Interviewer: The target is a monooxygenase with this sequence: MDSDLIVVGGGPVGAALGLLLPRHGLRAIVLEATEFPRDKPCGEGLLPSGARILQDLGVDLRAAGFPPLAGVRYRLGEAGRAGSALGRFSSGCGFGVRRLRLDAILAEKAGVRTGVRVTDVRTDPRGVAVETSQGQLRARAVIGADGLRSRVRDWLGWTHPPTGAARYGLVGHVHVPDLDWGEIRVTLLDEVEVYAAPAGPSELLVAVLGARGSLRRPGASVMDSYREFSARAHPELASADLTGRVWGAGPFAVRPGAVAGGRVFLAGDAAGFLDPLTGDAISAGLNQALALSGFLAHDLDSAPSRYRRWWAAQWRRRRFVSHLARTLTGSSHLAGRAMRGANRRPQALTSLLEVNDGSRPLWRIGLRDWAALGGFAARRS

The starting design is a 63-residue minibinder: MDFDEFEELIHNALYGVLDALEAYEKTFGPASDKTIKLFADALAALFLIEKDFFERWRKKNGL

A model of the two together, with the target as the first chain:
């Protein structure tokens, strides 16, 4: 055995597993096909639960230059002129985390082995054989943390066919001198949502989310569409310099057929992805890494069933929040009502953010919070 | 029935309520205040049922 665990993928979730598993006395090898730094399309929002996990692992997010986030501002219409509402995080800060930097910091701390491409994973009675570009490695178990298009998930036949209307994103970064937002901003336009998050001191992540037809307008390049929607949401960005390329991303929704079985586990986007609108993917993956490392340390033989049960509970919560968010944002009438209610009762939006982050169960959203989200708070405007 | 199984049943029902609201508005345009309140009350009722089940399930299992 070369290790107790082999982790496939050196992104934030894989690197976090490389830090967590040794704390339980389990040897871990984390394999990454590329070199760092490298870039990936991502909403780059880290919710308070994920921030706490990284801080507990010894990452000083503020000292690393990641901007703190107090919450999420939802905005309606061109330049947000039809209304807005702010949901504040209730326990600690979120952070804007430029993946280019975050992934490199974590990979160095975890001792990620770069330039090693995993080409196959096979189980047998002795454990797992992982075939790589540099030879075979053997371990007691393997964790696929290899992203949205996980090959580990595919090789095991754990990828469901896509269902429903596909959603896509155009994802890029713009230079904003003296960026001072302190919040994620989600602007609802008729055709798309524009998700914007500080990712560094002068760098703003901008993601344009929607259906393929909305993002690929006739007679316009992908870059033209990205710049148009970004400027409609935030007019000050009309002439902002890009600090990197604009990525096409999607289709987003991925439901795994399984997240664990025998000696194979999935974590991060490999373990499923709903929609980028809720901004919870990094934090969800870090919570999966934390839970899985604990289950593996407790008992390898029971870990698959314990992790599947835990994952299913998280998935149901995340699925509902994502569905609610899509329902409200898919109608300007419902979005407007929810925003007016949230302005009269800010706790309603904070409660949803807590559920989104996993710090509040759904049943603890009170009746007054639900009324506010439907627009039935006090009649005062 | 275990709580996780019941939670799944309730969450599927919640999806149904949200889908019904979307279908209603696609068919008739923006729903009235009264109609939206009915949908919000349905969601709230389902969460109250889930909470009641959990509290009774916890006591039955000595938790």
């Amino acid at each position: 055995m070369d290790s107790d665990l082999i982790v496939v993928g050196g992104g934030p979730v894989g690197a976090a597993l490389g830090l967590l598993l040794p704390r339980h006395g389990l040897r871990a090898i984390v394999l990454e096909a590329t070199e760092f730094p490298r870039d990936k399309p991502c909403g780059e929002g880290l919710l308070p639960s994920g921030a706490r996990i990284l801080q507990d692992l010894g990452v000083d997010l503020r000292a690393a230059g990641f901007p703190p986030l107090a919450g999420v501002r939802y905005r309606l219409g061109e330049a947000g002129r039809a209304g807005s509402a702010l949901g504040r995080f209730s326990s600690g800060c979120g952070f804007g985390v430029r993946r280019l930097r975050l992934d490199a910091i974590l990979a160095e701390k975890a001792g990620v082995r770069t330039g090693v491409r995993v080409t196959d994973v096979r189980t047998d009675p002795r454990g797992v054989a992982v075939e790589t570009s540099q030879g075979q490695l053997r371990a007691r178990a393997v964790i696929g943390a290899d992203g949205l298009r996980s090959r580990v998930r595919d090789w095991l036949g754990w990828t469901h066919p896509p269902t429903g209307a596909a959603r896509y994103g155009l994802v890029g970064h713009v230079h904003v001198p003296d960026l001072d937002w302190g919040e994620i901003r989600v602007t609802l336009l008729d055709e798309v949502e524009v998700y914007a998050a500080p990712a560094g001191p002068s760098e703003l992540l901008v993601a344009v989310l929607g259906a393929r037809g909305s993002l690929r307008r006739p007679g316009a390049s992908v870059m033209d569409s990205y710049r148009e929607f970004s400027a409609r949401a935030h007019p000050e960005l009309a002439s902002a310099d890009l600090t990197g390329r604009v990525w096409g991303a999607g289709p987003f929704a991925v439901r795994p057929g399984a997240v664990a079985g025998g000696r194979v586990f999935l974590a991060g986007d490999a373990a499923g992805f709903l929609d980028p609108l809720t901004g919870d993917a990094i934090s969800a993956g870090l919570n999966q890494a934390l839970a899985l490392s604990g289950f593996l340390a407790h008992d390898l033989d029971s870990a698959p069933s314990r992790y599947r049960r835990w994952w299913a509970a998280q998935w149901r919560r995340r699925r509902f929040v994502s569905h609610l968010a899509r329902t409200l944002t898919g109608s300007s009438h419902l979005a407007g009502r929810a925003m007016r209610g949230a302005n009269r009762r800010p706790q309603a939006l904070t409660s949803l953010l807590e559920v989104n982050d996993g710090s509040r169960p759904l049943w603890r959203i009170g009746l007054r919070d639900w009324a506010a989200l439907g627009g039935f708070a006090a009649r005062r405007s | 029935m275990d709580f996780d199984e019941f939670e799944e049943l309730i969450h599927n029902a919640l999806y149904g309520v949200l889908d019904a609201l979307e279908a209603y508005e696609k068919t008739f345009g923006p729903a009235s205040d009264k109609t939206i309140k009915l949908f919000a009350d349905a969601l709230a009722a389902l969460f109250l049922i889930e909470k009641d089940f959990f509290e009774r399930w916890r006591k039955k299992n000595g938790l």

Where do they meet?

Designer: At a mostly helical site. Residues numbered above 300 are the target's, and the lower numbers are the binder's. The binder's first helix runs past Arg309, Arg316 and Arg319, then over Phe320 and His323 toward Leu334. Its connecting loop meets His333, and its second helix lies against Phe376, Trp370 and Trp363. All structures and binding effects here are computed, not measured, and could be wrong.

Interviewer: Could the first step, Leu21→Glu with Ala44→Thr, cost the binder some of its grip?

Designer: Yes, the predicted grip loosens. Leu21 in the first helix rests on the target's Leu334, while Ala44 in the second grazes Leu367. The variant has no reliably modelled placement. A charge beside Leu334 may be costly, but the two mutations aren't tested separately. The starting design remains the current lead.

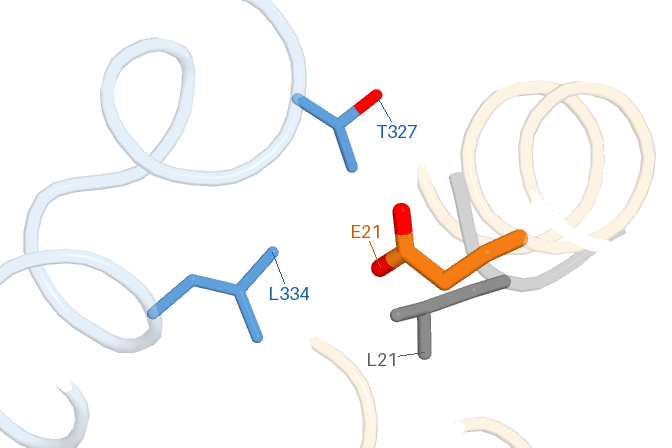
Leu21→Glu near Thr327 and Leu334, with the old side chain gray, the new one orange and target residues blue. In every panel, a dashed line is a polar contact in that particular model; the text goes by what most predictions agree on, which may be fewer bonds.

Interviewer: Does Ile36→Val with Lys37→Arg outperform the current lead?

Designer: No, they are predicted to perform alike. In the second helix, the smaller valine keeps Leu334 and Arg337 but no longer reaches His333, Gly374 or Phe376. Arg37 still lies on Phe376, close to the like charge of Arg379, which gains a salt bridge with the binder's Asp41. Gains and losses may cancel, and neither mutation is kept.

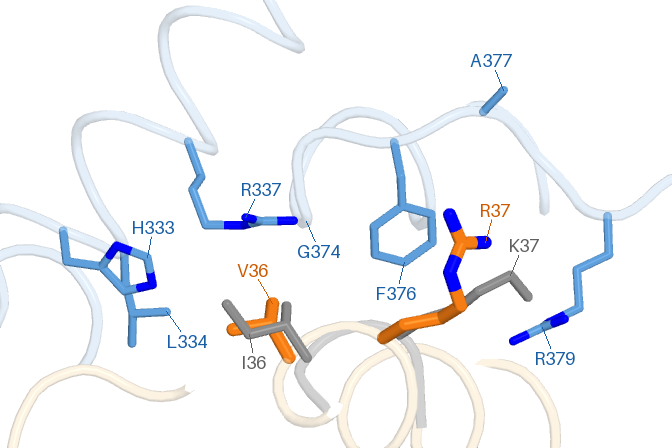
Ile36→Val and Lys37→Arg with the target's Leu334, Arg337, Phe376 and Arg379.

Interviewer: Does Lys37→Leu with Phe54→Glu lose or gain affinity?

Designer: It loses predicted affinity and is dropped. These second-helix residues originally touch Phe376 and Trp363, respectively, and how the variant sits is uncertain. Replacing an aromatic neighbour of Trp363 with a carboxylate is a plausible cost, though either mutation could be responsible.

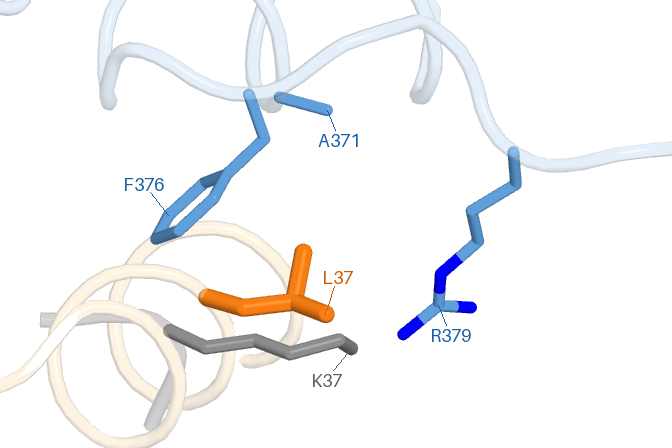
Lys37→Leu beside the target's Ala371, Phe376 and Arg379.

Interviewer: Is Glu22→Lys bad news for binding?

Designer: No, good news: predicted binding rises. Glu22, in the first helix, has no stable partner, whereas lysine lies against the target's Thr327. Its longer side chain may supply useful packing, and the reversed charge may also matter. The binder's Tyr15 loses a hydrogen bond to the Phe320 backbone, yet this variant becomes the current lead.

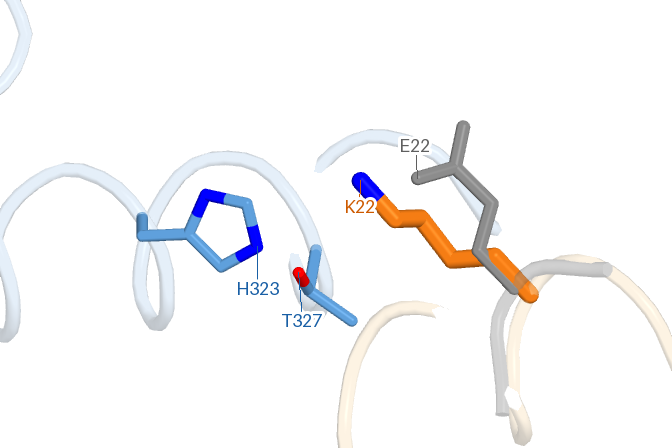
Glu22→Lys with the target's His323 and Thr327.

Interviewer: Does binding survive Leu9→Lys intact?

Designer: Yes, it is predicted to stay intact. Neither side chain at this first-helix position holds on to the target, which probably explains the tolerance. Elsewhere, Lys22 gains contact with His323 and Tyr15 loses contact with Phe320. The mutation isn't carried forward.

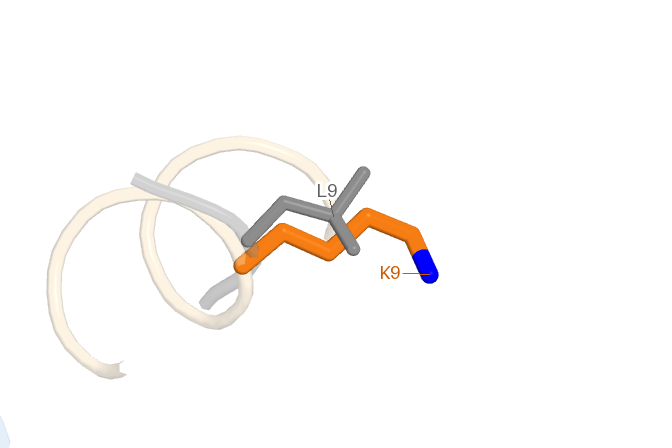
Leu9→Lys, with no target residue near enough to draw.

Interviewer: Say whether Asp2→Glu raises binding.

Designer: It doesn't; predicted binding is flat. Asp2, just ahead of the first helix, pairs with Arg309 in the starting design but has no lasting contact in the current lead. The longer glutamate finds none either, so aspartate stays.

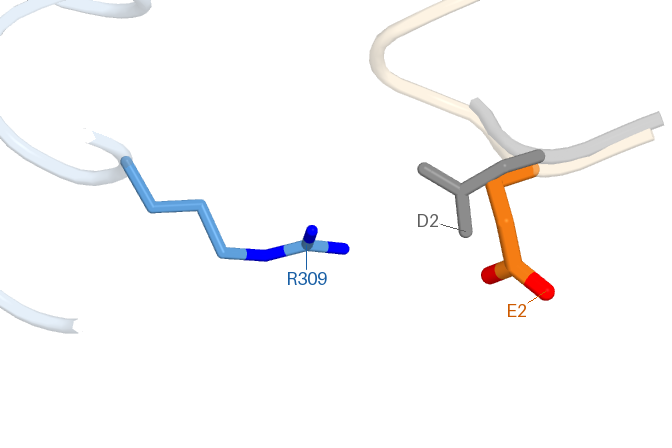
Asp2→Glu near the target's Arg309.

Interviewer: Could Ala31→Asn cost the binder some grip?

Designer: Yes, the modelled grip loosens sharply. This loop residue keeps its backbone hydrogen bond to His333, but Tyr15 comes away from Phe320 and Glu25 from Leu334. Asparagine may alter the loop and shift the first helix, although the local contacts don't explain so large a loss. Alanine stays.

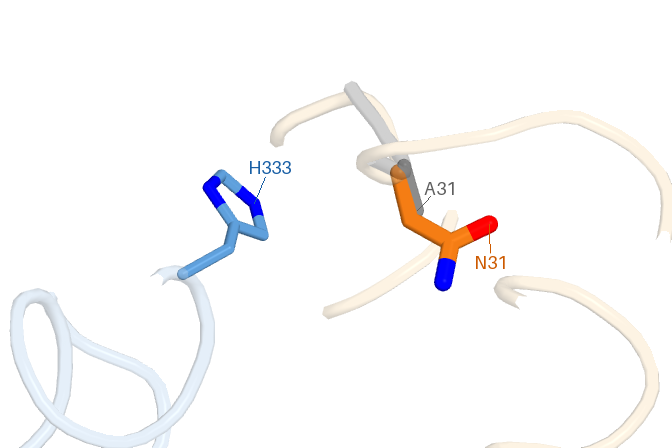
Ala31→Asn beside the target's His333.

Interviewer: Does Ile36→Trp outperform the current lead?

Designer: No, it is predicted to underperform by a wide margin. Ile36 nestles among the target's His333, Leu334, Arg337 and Phe376, and with tryptophan no dependable bound arrangement emerges. Since valine was tolerated alongside Arg37, I infer that this space takes a modest branched side chain but lacks room for an indole ring. The mutation is discarded.

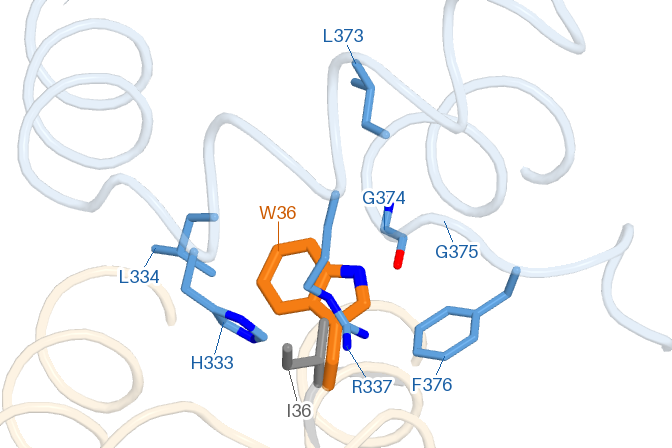
Ile36→Trp among the target's His333, Leu334, Arg337 and Phe376.

Interviewer: Tell me whether Pro30→Ser loses or gains affinity.

Designer: Neither gain nor loss is predicted. Serine touches His333 from the loop, as proline does. That histidine gains a hydrogen bond with the binder's Glu25 while losing its bond to Ala31 and its contact with Ile36. It looks like an even exchange, and proline is retained.

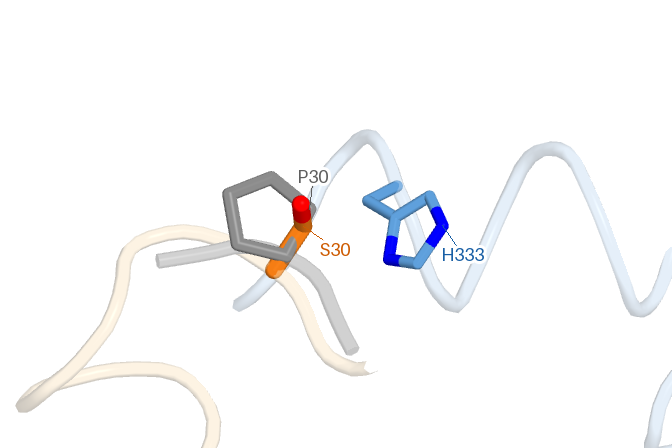
Pro30→Ser next to the target's His333.

Interviewer: Is Ala31→Tyr bad news for binding?

Designer: Yes, predicted binding suffers. Tyrosine keeps the backbone bond to His333 and adds packing against His333 and Leu334. However, the binder's Pro30 loses His333 and Glu25 loses Leu334, so the ring may simply displace its neighbours. Alanine stays, having fared better than both larger replacements.

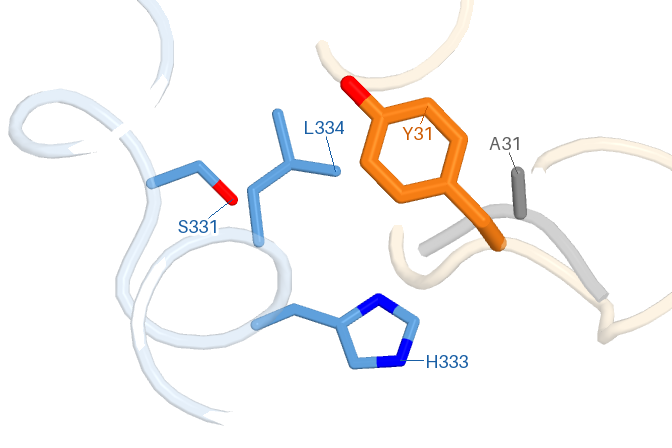
Ala31→Tyr with the target's Ser331, His333 and Leu334.

Interviewer: Does binding survive Tyr15→Ile intact?

Designer: Yes, and it is predicted to improve greatly. From the middle of the first helix, isoleucine touches the same Arg319, Phe320 and His323 as tyrosine. The binder's His11 also gains a hydrogen bond to the Arg316 backbone. A more compact hydrophobic side chain may let the helix seat better. This becomes the current lead, with Lys22 retained.

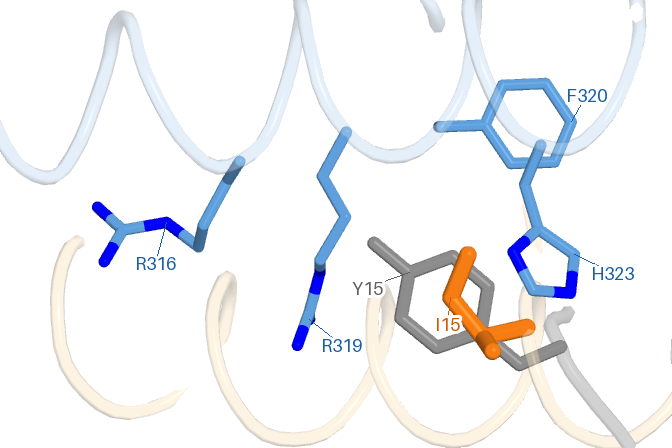
Tyr15→Ile with the target's Arg316, Arg319, Phe320 and His323.

Interviewer: Say whether Leu14→Val raises binding.

Designer: It doesn't; it lowers predicted binding. Both residues touch Phe320. The second helix picks up contacts, but Asp4 loses its salt bridge to Arg316. Valine branches close to the backbone and suits helices less well than leucine, which could unsettle the first helix. It isn't kept.

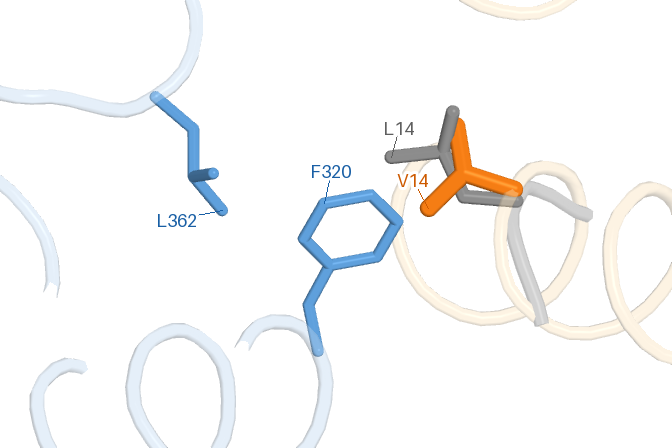
Leu14→Val near the target's Phe320 and Leu362.

Interviewer: Could His11→Glu weaken the binder's grip?

Designer: Yes, the computed grip loosens. Glutamate still lies against Arg316 and forms a salt bridge with Arg319. But histidine's hydrogen bond to the Arg316 backbone disappears, as does the salt bridge from nearby Glu8 to that arginine. The new charge pair apparently can't repay those losses, so His11 stays.

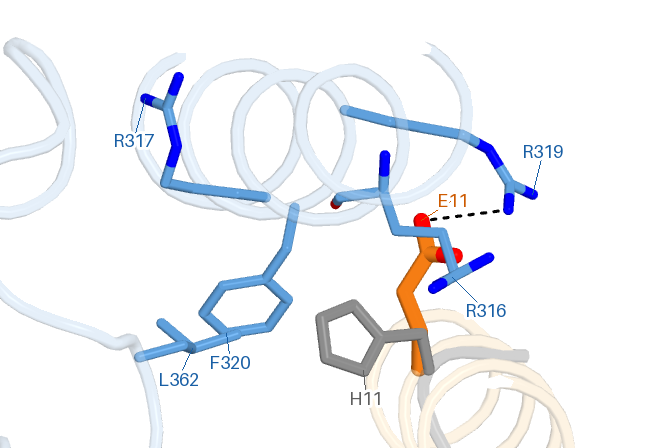
His11→Glu with the target's Arg316, Arg319 and Phe320.

Interviewer: Does Lys22→Ser with Glu50→Leu outperform the current lead?

Designer: No, it underperforms in the prediction. In the current lead, Lys22 hydrogen-bonds to His323 and rests on Thr327, while the short serine only brushes Thr327. In the second helix, Leu50 meets Trp363 as glutamate does. Lost reach at position 22 is the likelier cause, but this step doesn't isolate it. Both mutations are dropped.

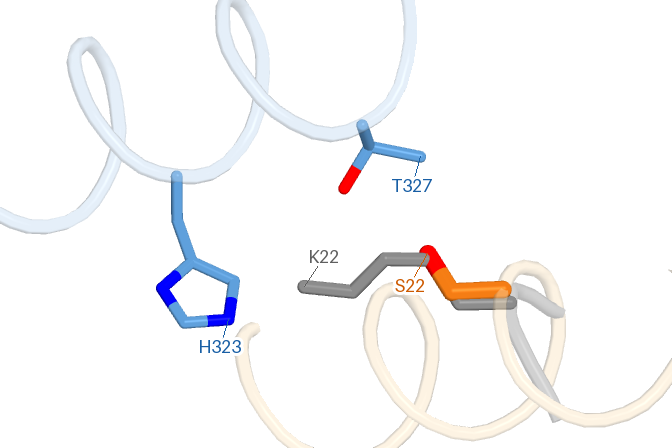
Lys22→Ser beside the target's His323 and Thr327.

Interviewer: Does Glu7→Ser with Leu14→Ala lose or gain affinity?

Designer: It gains predicted affinity. Serine trades glutamate's salt bridge with Arg316 for a hydrogen bond, and alanine still touches Phe320. Phe3 gains contact with Trp363, Leu18 with Thr327 and Asp33 with Phe376, while Glu25 lets go of Ser331 and Leu48 of Leu367. Smaller side chains may let the first helix settle, and alanine, unlike valine, favors a helix. Neither mutation can take the credit alone, and both enter the current lead.

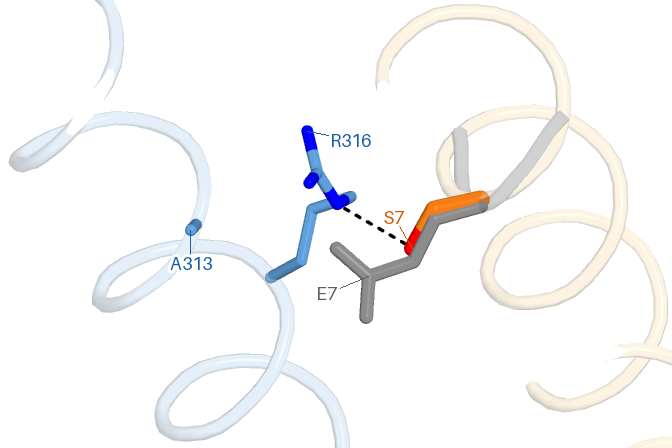
Glu7→Ser near the target's Ala313 and Arg316.

Interviewer: Is Ala40→Ser bad news for binding?

Designer: No, the prediction is neutral. Ala40, in the second helix, only skims Trp370, and serine adds a hydrogen bond to that residue's backbone. The bond may just repay the cost of taking a hydroxyl out of water. Alanine is retained.

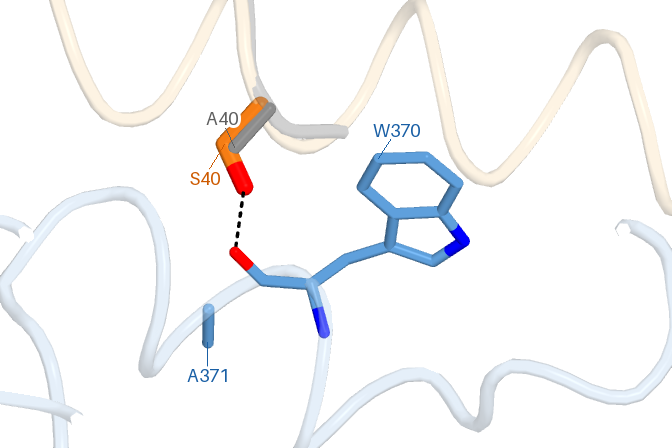
Ala40→Ser with the target's Trp370 and Ala371.

Interviewer: Which design ranks best overall?

Designer: The one carrying Glu7→Ser, Leu14→Ala, Tyr15→Ile and Glu22→Lys. It is predicted to bind far better than the start, with a confidently modelled interface. Its sequence is: MDFDEFSELIHNAAIGVLDALKAYEKTFGPASDKTIKLFADALAALFLIEKDFFERWRKKNGL

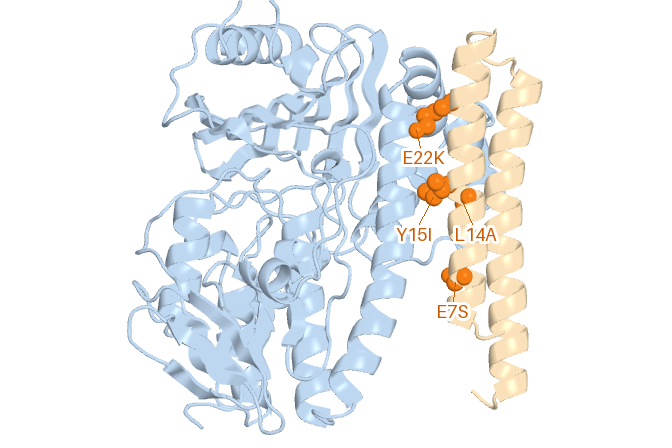
The final complex, with the target pale blue, the binder pale orange and side chains that differ from the start as orange spheres.

Interviewer: What does this target want from a binder?

Designer: The predictions favor a first helix that meets the target's arginines with acidic Asp4 and Glu8 and hydrogen-bonding Ser7, Asn12 and His11. Around Phe320 they favor aliphatic side chains, namely Ala14, Ile15 and Leu18, followed by a long lysine at 22 reaching Thr327. The loop does best with alanine at 31. On the second helix, Asp33 pairs with Arg337, a moderately sized hydrophobic residue at 36 fits beside Phe376, and aromatic Phe47 and Phe54 meet Trp363, with Phe47 also reaching Trp370.

They disfavor tryptophan at 36, asparagine or tyrosine at 31, valine at 14 and glutamate at 11. Acids in place of Leu21 or Phe54 are also suspect, though that evidence comes from paired mutations. Overall, they favor side chains that fit without disturbing their neighbours over ones that merely add a contact.